A minibinder against a bacterial ABC-type quaternary amine transporter

A phenylalanine on a surface loop marked the site on the target, a bacterial ABC-type quaternary amine transporter. Other hydrophobic side chains lay around it, bordered by charged ones. The starting binder, 66 residues long, laid its first helix across this patch and made mostly polar contacts with its second.

Target sequence, which may be one domain of the protein: MGMHENIVRGTLCRVEEGFMDIIRVEGVSKSYGDHHVLADLSLTIRKGECFTLLGPSGCGKTVLLRLIAGFESPDAGRIYLDDTLVTDPAEQVEIPPERRGIGLVFQDYAVWPHMTVFDNVAYPLKIAKRPKDEIRTRVMEMVEIVGMKGLEKRLPSELSGGQQQRVALARALVGKPSLLLLDEPLSNLDANLREEMRFEIKALQQKLNVTVLYVTHDQEIGLAISDRVAIMDEHGGIQQIGTPWEIFERAANPFVFNFMGIANFLPVRREQDLLFVGDGTQRIDTELPEGDADHWAAGFRPSDVMLSRTGDGLSGIVRRANFLGATMDYLIEIDGTHLRTSIETHRAISDDLMFRAGDPCRVKFLSLLWFGADQLKEEVGK

Starting binder: SEELIKEIDRNTMKAKITIMEMRALLEEIFKAGYIDEESRRELRDDADELAGSLQKIKETTIELLQ

In silico complex, binder last:
Amino acid sequence: MGMHENIVRGTLCRVEEGFMDIIRVEGVSKSYGDHHVLADLSLTIRKGECFTLLGPSGCGKTVLLRLIAGFESPDAGRIYLDDTLVTDPAEQVEIPPERRGIGLVFQDYAVWPHMTVFDNVAYPLKIAKRPKDEIRTRVMEMVEIVGMKGLEKRLPSELSGGQQQRVALARALVGKPSLLLLDEPLSNLDANLREEMRFEIKALQQKLNVTVLYVTHDQEIGLAISDRVAIMDEHGGIQQIGTPWEIFERAANPFVFNFMGIANFLPVRREQDLLFVGDGTQRIDTELPEGDADHWAAGFRPSDVMLSRTGDGLSGIVRRANFLGATMDYLIEIDGTHLRTSIETHRAISDDLMFRAGDPCRVKFLSLLWFGADQLKEEVGK
Amino acid sequence: SEELIKEIDRNTMKAKITIMEMRALLEEIFKAGYIDEESRRELRDDADELAGSLQKIKETTIELLQ
Repeated sequence: MGMHENIVRGTLCRVEEGFMDIIRVEGVSKSYGDHHVLADLSLTIRKGECFTLLGPSGCGKTVLLRLIAGFESPDAGRIYLDDTLVTDPAEQVEIPPERRGIGLVFQDYAVWPHMTVFDNVAYPLKIAKRPKDEIRTRVMEMVEIVGMKGLEKRLPSELSGGQQQRVALARALVGKPSLLLLDEPLSNLDANLREEMRFEIKALQQKLNVTVLYVTHDQEIGLAISDRVAIMDEHGGIQQIGTPWEIFERAANPFVFNFMGIANFLPVRREQDLLFVGDGTQRIDTELPEGDADHWAAGFRPSDVMLSRTGDGLSGIVRRANFLGATMDYLIEIDGTHLRTSIETHRAISDDLMFRAGDPCRVKFLSLLWFGADQLKEEVGK
Repeated sequence: SEELIKEIDRNTMKAKITIMEMRALLEEIFKAGYIDEESRRELRDDADELAGSLQKIKETTIELLQ
């Protein structure tokens, strides 16, 4: 606390990364009747970071965001914003949303349709009764920052969905909140526009150095915009927190691995220092997994498979070959297990790897993650 | 049904955001001297009760649709 404050005051750009927490959620539980949404959930979010809650639809992400914003109260636990206790039902503490210093963007309520762009963005400052010249200056600055310069007099009906979203962001930010809460803000946009807008949100967050809590079920958005991501499961628990790279490359369990992309799982049996595919006799020549278990699941992405026509590796049969333009995708069977693979088309052509259904192949792995067999059984049994 | 639950949730959030904006306006009306502290407190209590009623409607309806 004191060390970080002194460092920030004396050398603002020397803040040690992520040591100041702006959001602390401590042991938060929430149920609706018999439906348990969050169970003893804890997490922290650092000042100035873009933090994403990522998980399946209906997993409690939006409920957690609303508890942090103060629109609902948890059944138990505590929430702090910037070291201020804002929620604690046991102590009857509940600070209302308008006193939490937050900007909000919700999926379906981005803009007031009867107000111009200028009036939408100005509204929070008008309610706060800021001087008229200050309102004009701050609104015009924010409109330019979100790329809406020249459109100030337009009504939302005259705007694209992406432009409406920029107005919503400008309105949420014009008051200079300490925290921006985004609830699936891009879900109503087509795929190309979503891609464009997610880069713009990250750039805006960095330019304004605002703390962002982003809620989505779209793993591509979570990977693209976040400093850190929390992966939530369908029971309202946190499975992993880390950087996008850590979550994607070093998934803690099969749920996270399968959630973050197309995943293959190959059953592996260890006999002393040897690894075998399933119940068969094919041997895998790779580093042994850490641990004493005899049964494992090897997890890997379609792009982490090396194919060849001859030589070393597991023997497989190409069951399906799909030309997708930039990539060749193959479904390969090894001892009854089907694997999804992907090779860049130019590489497949140059290396003579344009397989057809029925062709034999050899399979090696560029990267493997090891999971316990019981962990995979739990994920598959869902 | 799941569609009905989504609509109730959506409309509850719209109303709560409006209530949040009203509470902010009431604070500015008080700071400007148009109402006294007793009136401010009473109006905020009404807004808080309305928000609580909206939340109860949402929770009860979701339970009944489960």

All structures and effects on binding were computed, and none was measured. Each trial made one or more swaps in the baseline, the best binder up to that point.

1. Glu21→Tyr in the binder's first helix was combined with Glu42→Leu and Asp45→Gln in the second. Glu21 had rested against target Tyr123, while the other two had no lasting contact. Benchmarked against the starting design, the variant ranked higher for predicted binding and became the baseline. Tyr21 kept the contact with target Tyr123 and also reached Trp112, whereas Leu42 and Gln45 stayed clear of the target. An aromatic ring probably suited these aromatic neighbours better than a carboxylate, although the three swaps were not separated.

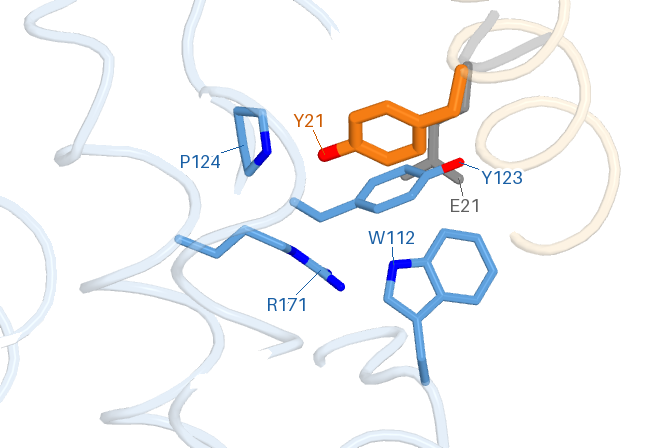
Glu21→Tyr, with the old side chain in gray, the new one in orange, and target Trp112, Tyr123, Pro124 and Arg171 in blue. Dashes in these pictures mark polar contacts in a single prediction; the discussion ignores those that don't recur across predictions.

2. Asp9→Gln replaced a first-helix residue that formed a salt bridge with target Arg66. The swap was predicted to render the binder far less potent at binding, and it was dropped. The variant could not be placed on the target with confidence, so its contacts were unknown. Glutamine can form hydrogen bonds but carries no charge, making loss of the salt bridge the likely cause.

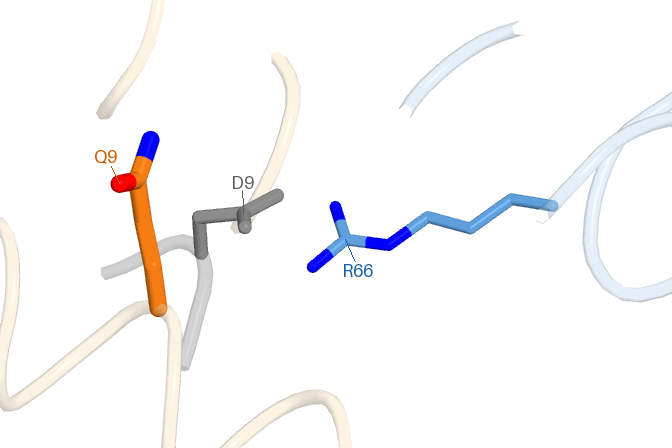
Asp9→Gln beside target Arg66.

3. Asp9→Glu, Lys16→Val and Arg23→Ala were made together in the first helix. Asp9 had paired with target Arg66, and Arg23 with target Glu98. Lys16 had lain against Phe71, the target's loop phenylalanine, and hydrogen-bonded to its backbone. Modelled binding trailed that of the baseline by a wide margin, and none of the swaps was kept. No reliable pose emerged. Glutamate preserved the charge at a longer reach, but valine and alanine lacked the polar groups they replaced. Any of the three could have contributed.

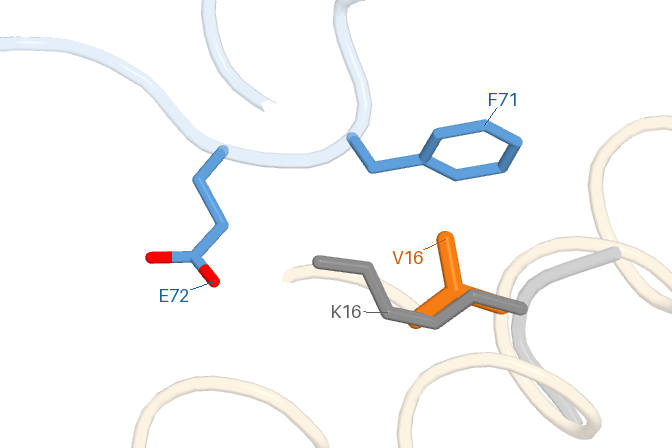
Lys16→Val near target Phe71 and Glu72, with the variant laid onto the earlier pose.

4. Lys16→Arg changed only the residue that touched target Phe71 and bonded to its backbone. Relative to the baseline, predicted binding deteriorated sharply, so lysine stayed. The arrangement of the complex was too uncertain to assign contacts. Positive charge alone seemed insufficient here, perhaps because arginine's broad, flat end could not fit where lysine's small amine had.

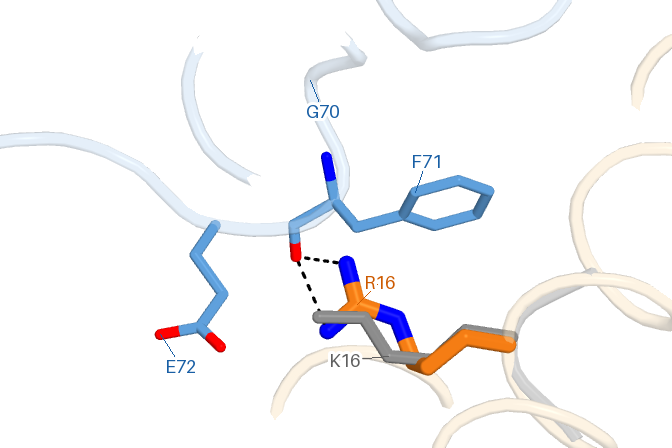
Lys16→Arg beside target Gly70, Phe71 and Glu72.

5. Tyr21→Lys replaced the ring that lay against target Trp112 and Tyr123. Compared with the baseline, the variant ranked far lower for computed binding and was discarded. It had no dependable placement on the target. Lysine, like the original glutamate, put a flexible charged chain among aromatic residues, and it may also have been repelled by nearby target Arg171.

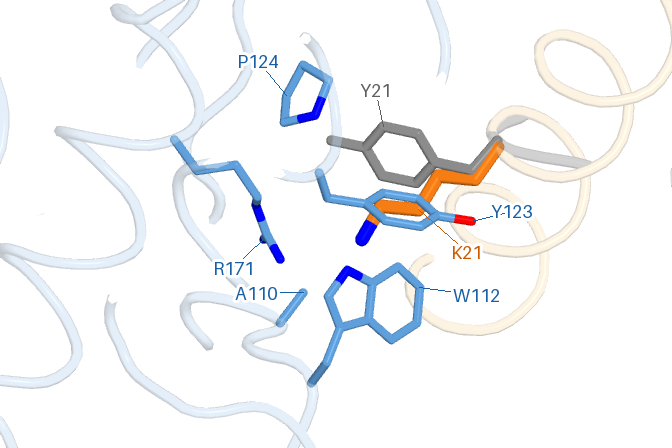
Tyr21→Lys, overlaid on the earlier pose, among target Trp112, Tyr123, Pro124 and Arg171.

6. Tyr21→Trp came with Ser39→Ala and Lys58→Arg in the second helix. Tyr21 had contacted target Trp112 and Tyr123, and Ser39 had no steady partner. Lys58 had formed a salt bridge with target Glu72 while sitting close to target Arg66. The swaps were predicted to leave the binder less potent, and the baseline stood. The pose was again uncertain. Tryptophan may have been too bulky for the space tyrosine filled, but its effect could not be told apart from those of the other swaps.

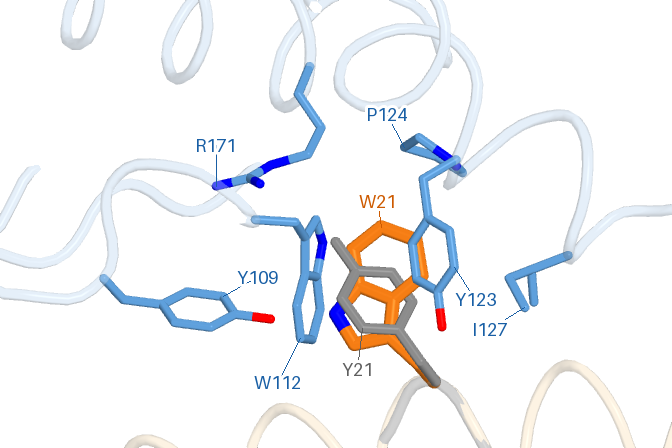
Tyr21→Trp among target Tyr109, Trp112, Tyr123, Pro124, Ile127 and Arg171.

7. Met13→Glu altered a first-helix residue nestled against target Arg66, Phe71 and Phe106. Expected binding fell far behind that of the baseline, and methionine was retained. No trustworthy contacts could be read. Although target Arg66 offered an opposite charge, burying a carboxylate against phenylalanine rings probably cost more than any pairing returned.

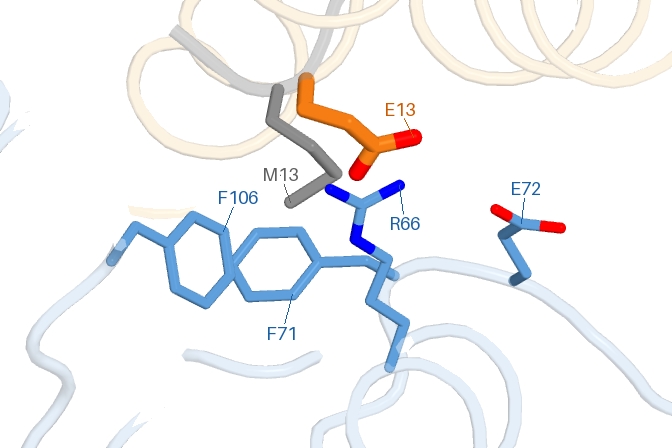
Met13→Glu, overlaid on the earlier pose, near target Arg66, Phe71, Glu72 and Phe106.

8. Met13→Arg put a positive charge in the same place, where methionine met target Arg66, Phe71 and Phe106. Predicted binding deteriorated greatly relative to the baseline, and this swap was also dropped. The variant found no convincing pose. With both charges disfavored, the position appeared to need a nonpolar side chain, and repulsion from target Arg66 may have added to the penalty here.

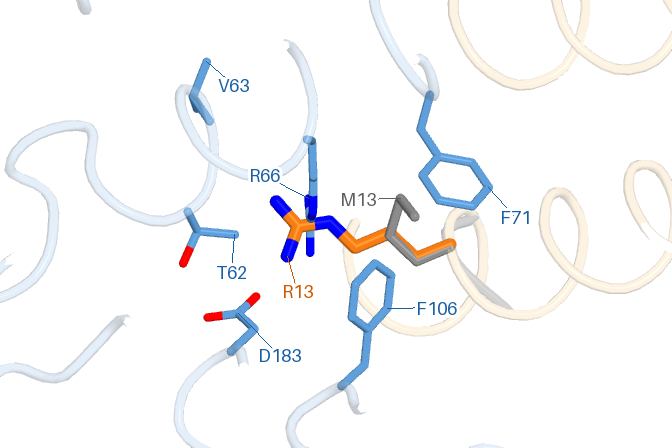
Met13→Arg, overlaid on the earlier pose, with target residues including Arg66, Phe71, Phe106 and Asp183.

9. Glu63→Arg reversed a charge near the end of the second helix, where glutamate touched target Gly33 and hydrogen-bonded to its backbone. Benchmarked against the baseline, the variant ranked about equally for predicted binding and was not adopted. Arg63 made no persistent contact. The lost hydrogen bond was presumably worth little, as is common at an interface edge where water can take over.

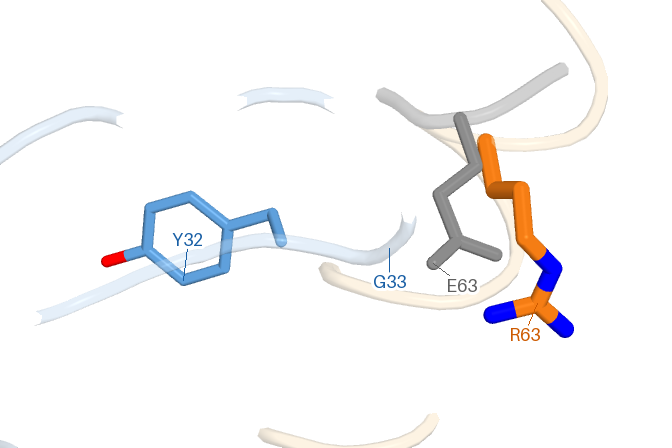
Glu63→Arg beside target Tyr32 and Gly33.

10. Gln66→His changed the binder's last residue, which leaned on target His35. The swap made the binder neither noticeably more nor less potent in the prediction, and glutamine stayed. His66 only grazed target His35. Chain ends are often mobile, which could explain why loosening this contact mattered so little.

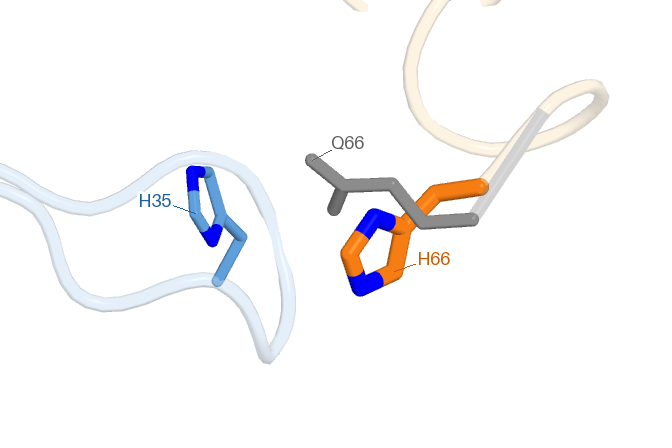
Gln66→His beside target His35.

11. Arg44→Asp reversed a second-helix charge that paired with target Glu98 and lay near target Arg99. Modelled binding trailed that of the baseline, so arginine was kept. Asp44 had no stable contact, and binder Ala24 also lost touch with target Glu98. Binder Asp9 no longer sat close to the like charge of target Glu72. The short acidic side chain probably gave up the salt bridge without reaching target Arg99 to form another.

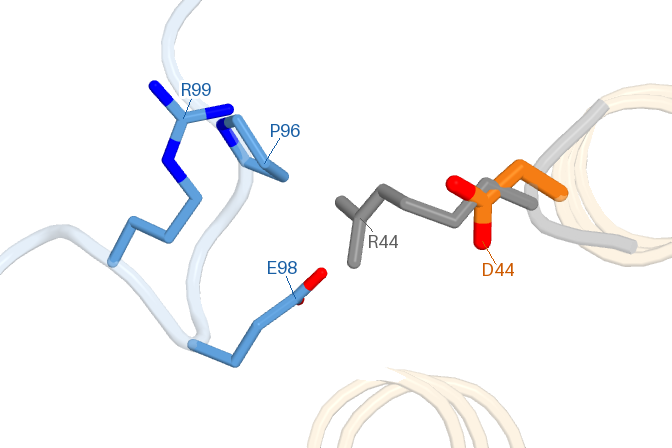
Arg44→Asp near target Pro96, Glu98 and Arg99.

12. Arg10→Lys, Ala24→His and Leu25→Thr all fell in the first helix. Arg10 had formed a salt bridge with target Asp108, Ala24 had touched target Glu98, and Leu25 had touched target Ile127. Relative to the baseline, computed binding persisted essentially unchanged, and the swaps were not carried forward. Lys10 still met target Asp108 but without the salt bridge, His24 reached both Glu98 and Ile127, and Thr25 stayed against Ile127. Elsewhere, binder Lys58 and Ile62 settled against target Glu72 and Tyr32 respectively, while binder Glu59 lost its salt bridge to target Lys30. Either these positions were tolerant, or gains and losses cancelled.

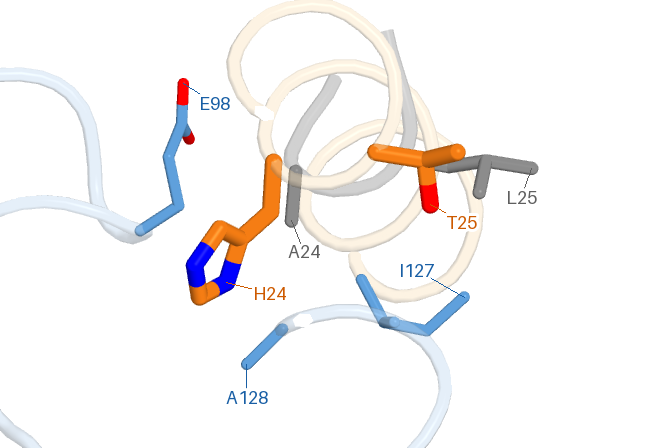
Ala24→His and Leu25→Thr near target Glu98, Ile127 and Ala128.

13. Lys58→Ser shortened the second-helix residue that paired with target Glu72 close to the like charge of target Arg66. Set against the baseline, the variant ranked higher for predicted binding and took its place. Ser58 scarcely reached target Glu72, which now formed a salt bridge with binder Lys16. Binder Ile62 gained contact with target Tyr32, and binder Glu59 lost its pairing with target Lys30. Binder Asp9 and Glu59 also no longer crowded target Glu72. A small neutral residue probably eased repulsion while Lys16 took over the useful pairing.

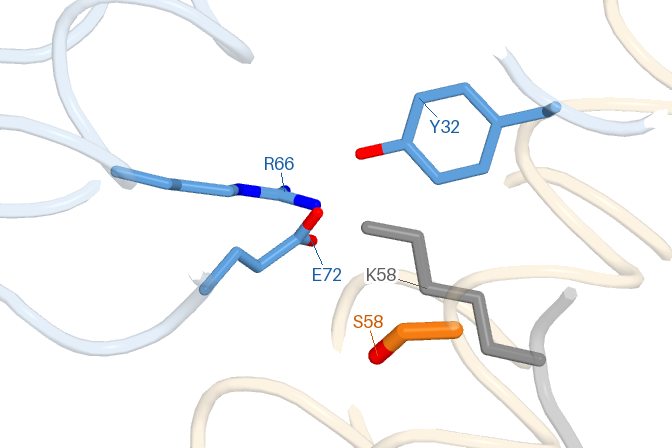
Lys58→Ser near target Tyr32, Arg66 and Glu72.

14. Asp46→Leu replaced a second-helix residue that had no regular contact with the target. The swap was predicted to render the binder far more potent at binding, and it was kept. Leu46 packed against target Tyr123, and the pose shifted. Binder Asp36 and Ser39 gained a salt bridge and a hydrogen bond, respectively, to target Lys129, and binder Leu42 met target Lys126. In exchange, binder Arg44 lost its salt bridge to target Glu98, and binder Glu59 and Ile62 left target Tyr32. A nonpolar side chain likely let this part of the helix settle onto the aromatic patch, where aspartate would have been costly to bury.

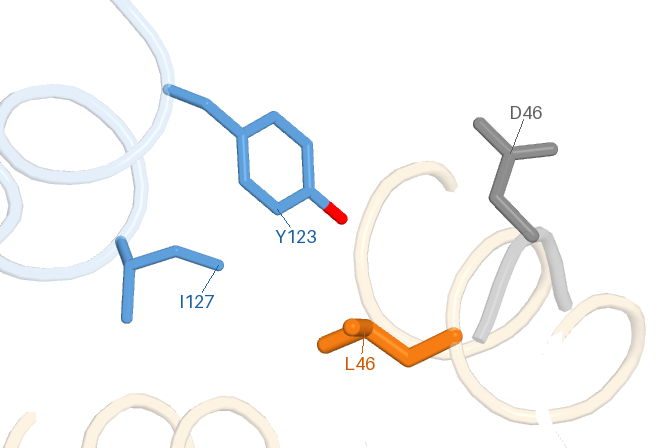
Asp46→Leu near target Tyr123 and Ile127, with the earlier binder laid onto the variant's pose.

The best design came from trial 14 and carried Glu21→Tyr, Glu42→Leu, Asp45→Gln, Asp46→Leu and Lys58→Ser. It ranked far above the start for predicted binding, and its interface was modelled with confidence.

Final binder: SEELIKEIDRNTMKAKITIMYMRALLEEIFKAGYIDEESRRLLRQLADELAGSLQKISETTIELLQ

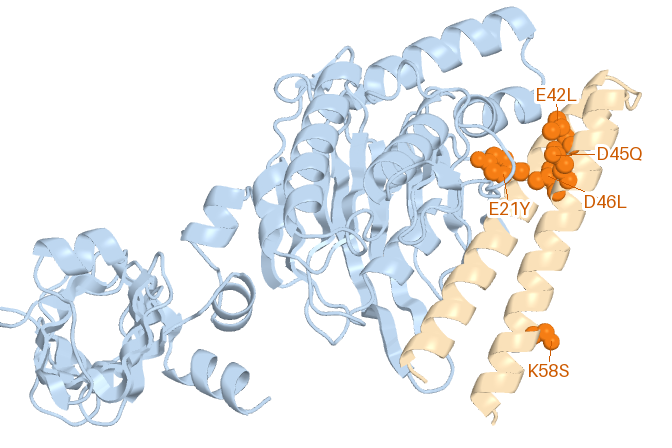
The whole final complex, with the target in pale blue, the binder in pale orange and the side chains that differ from the start as orange spheres.

Overall, the predictions favored a binder that covered two hydrophobic patches. Around target Phe71 and Phe106, this meant nonpolar side chains such as binder Met13, Ile17 and Met20, though only Met13 was varied. Around target Tyr123, it meant leucine at binder position 46 and tyrosine at 21, which in the final pose also lay against target Pro124 and Ile127.

At the polar rim, the predictions favored binder Asp9 opposite target Arg66, binder Lys16 against target Phe71 and Glu72, and a small neutral residue at binder position 58. They disfavored charges at binder positions 13 and 21, glutamine at 9, arginine at 16 and, at least before the pose shifted, aspartate at 44. The swaps tried near the binder's C-terminus made little predicted difference.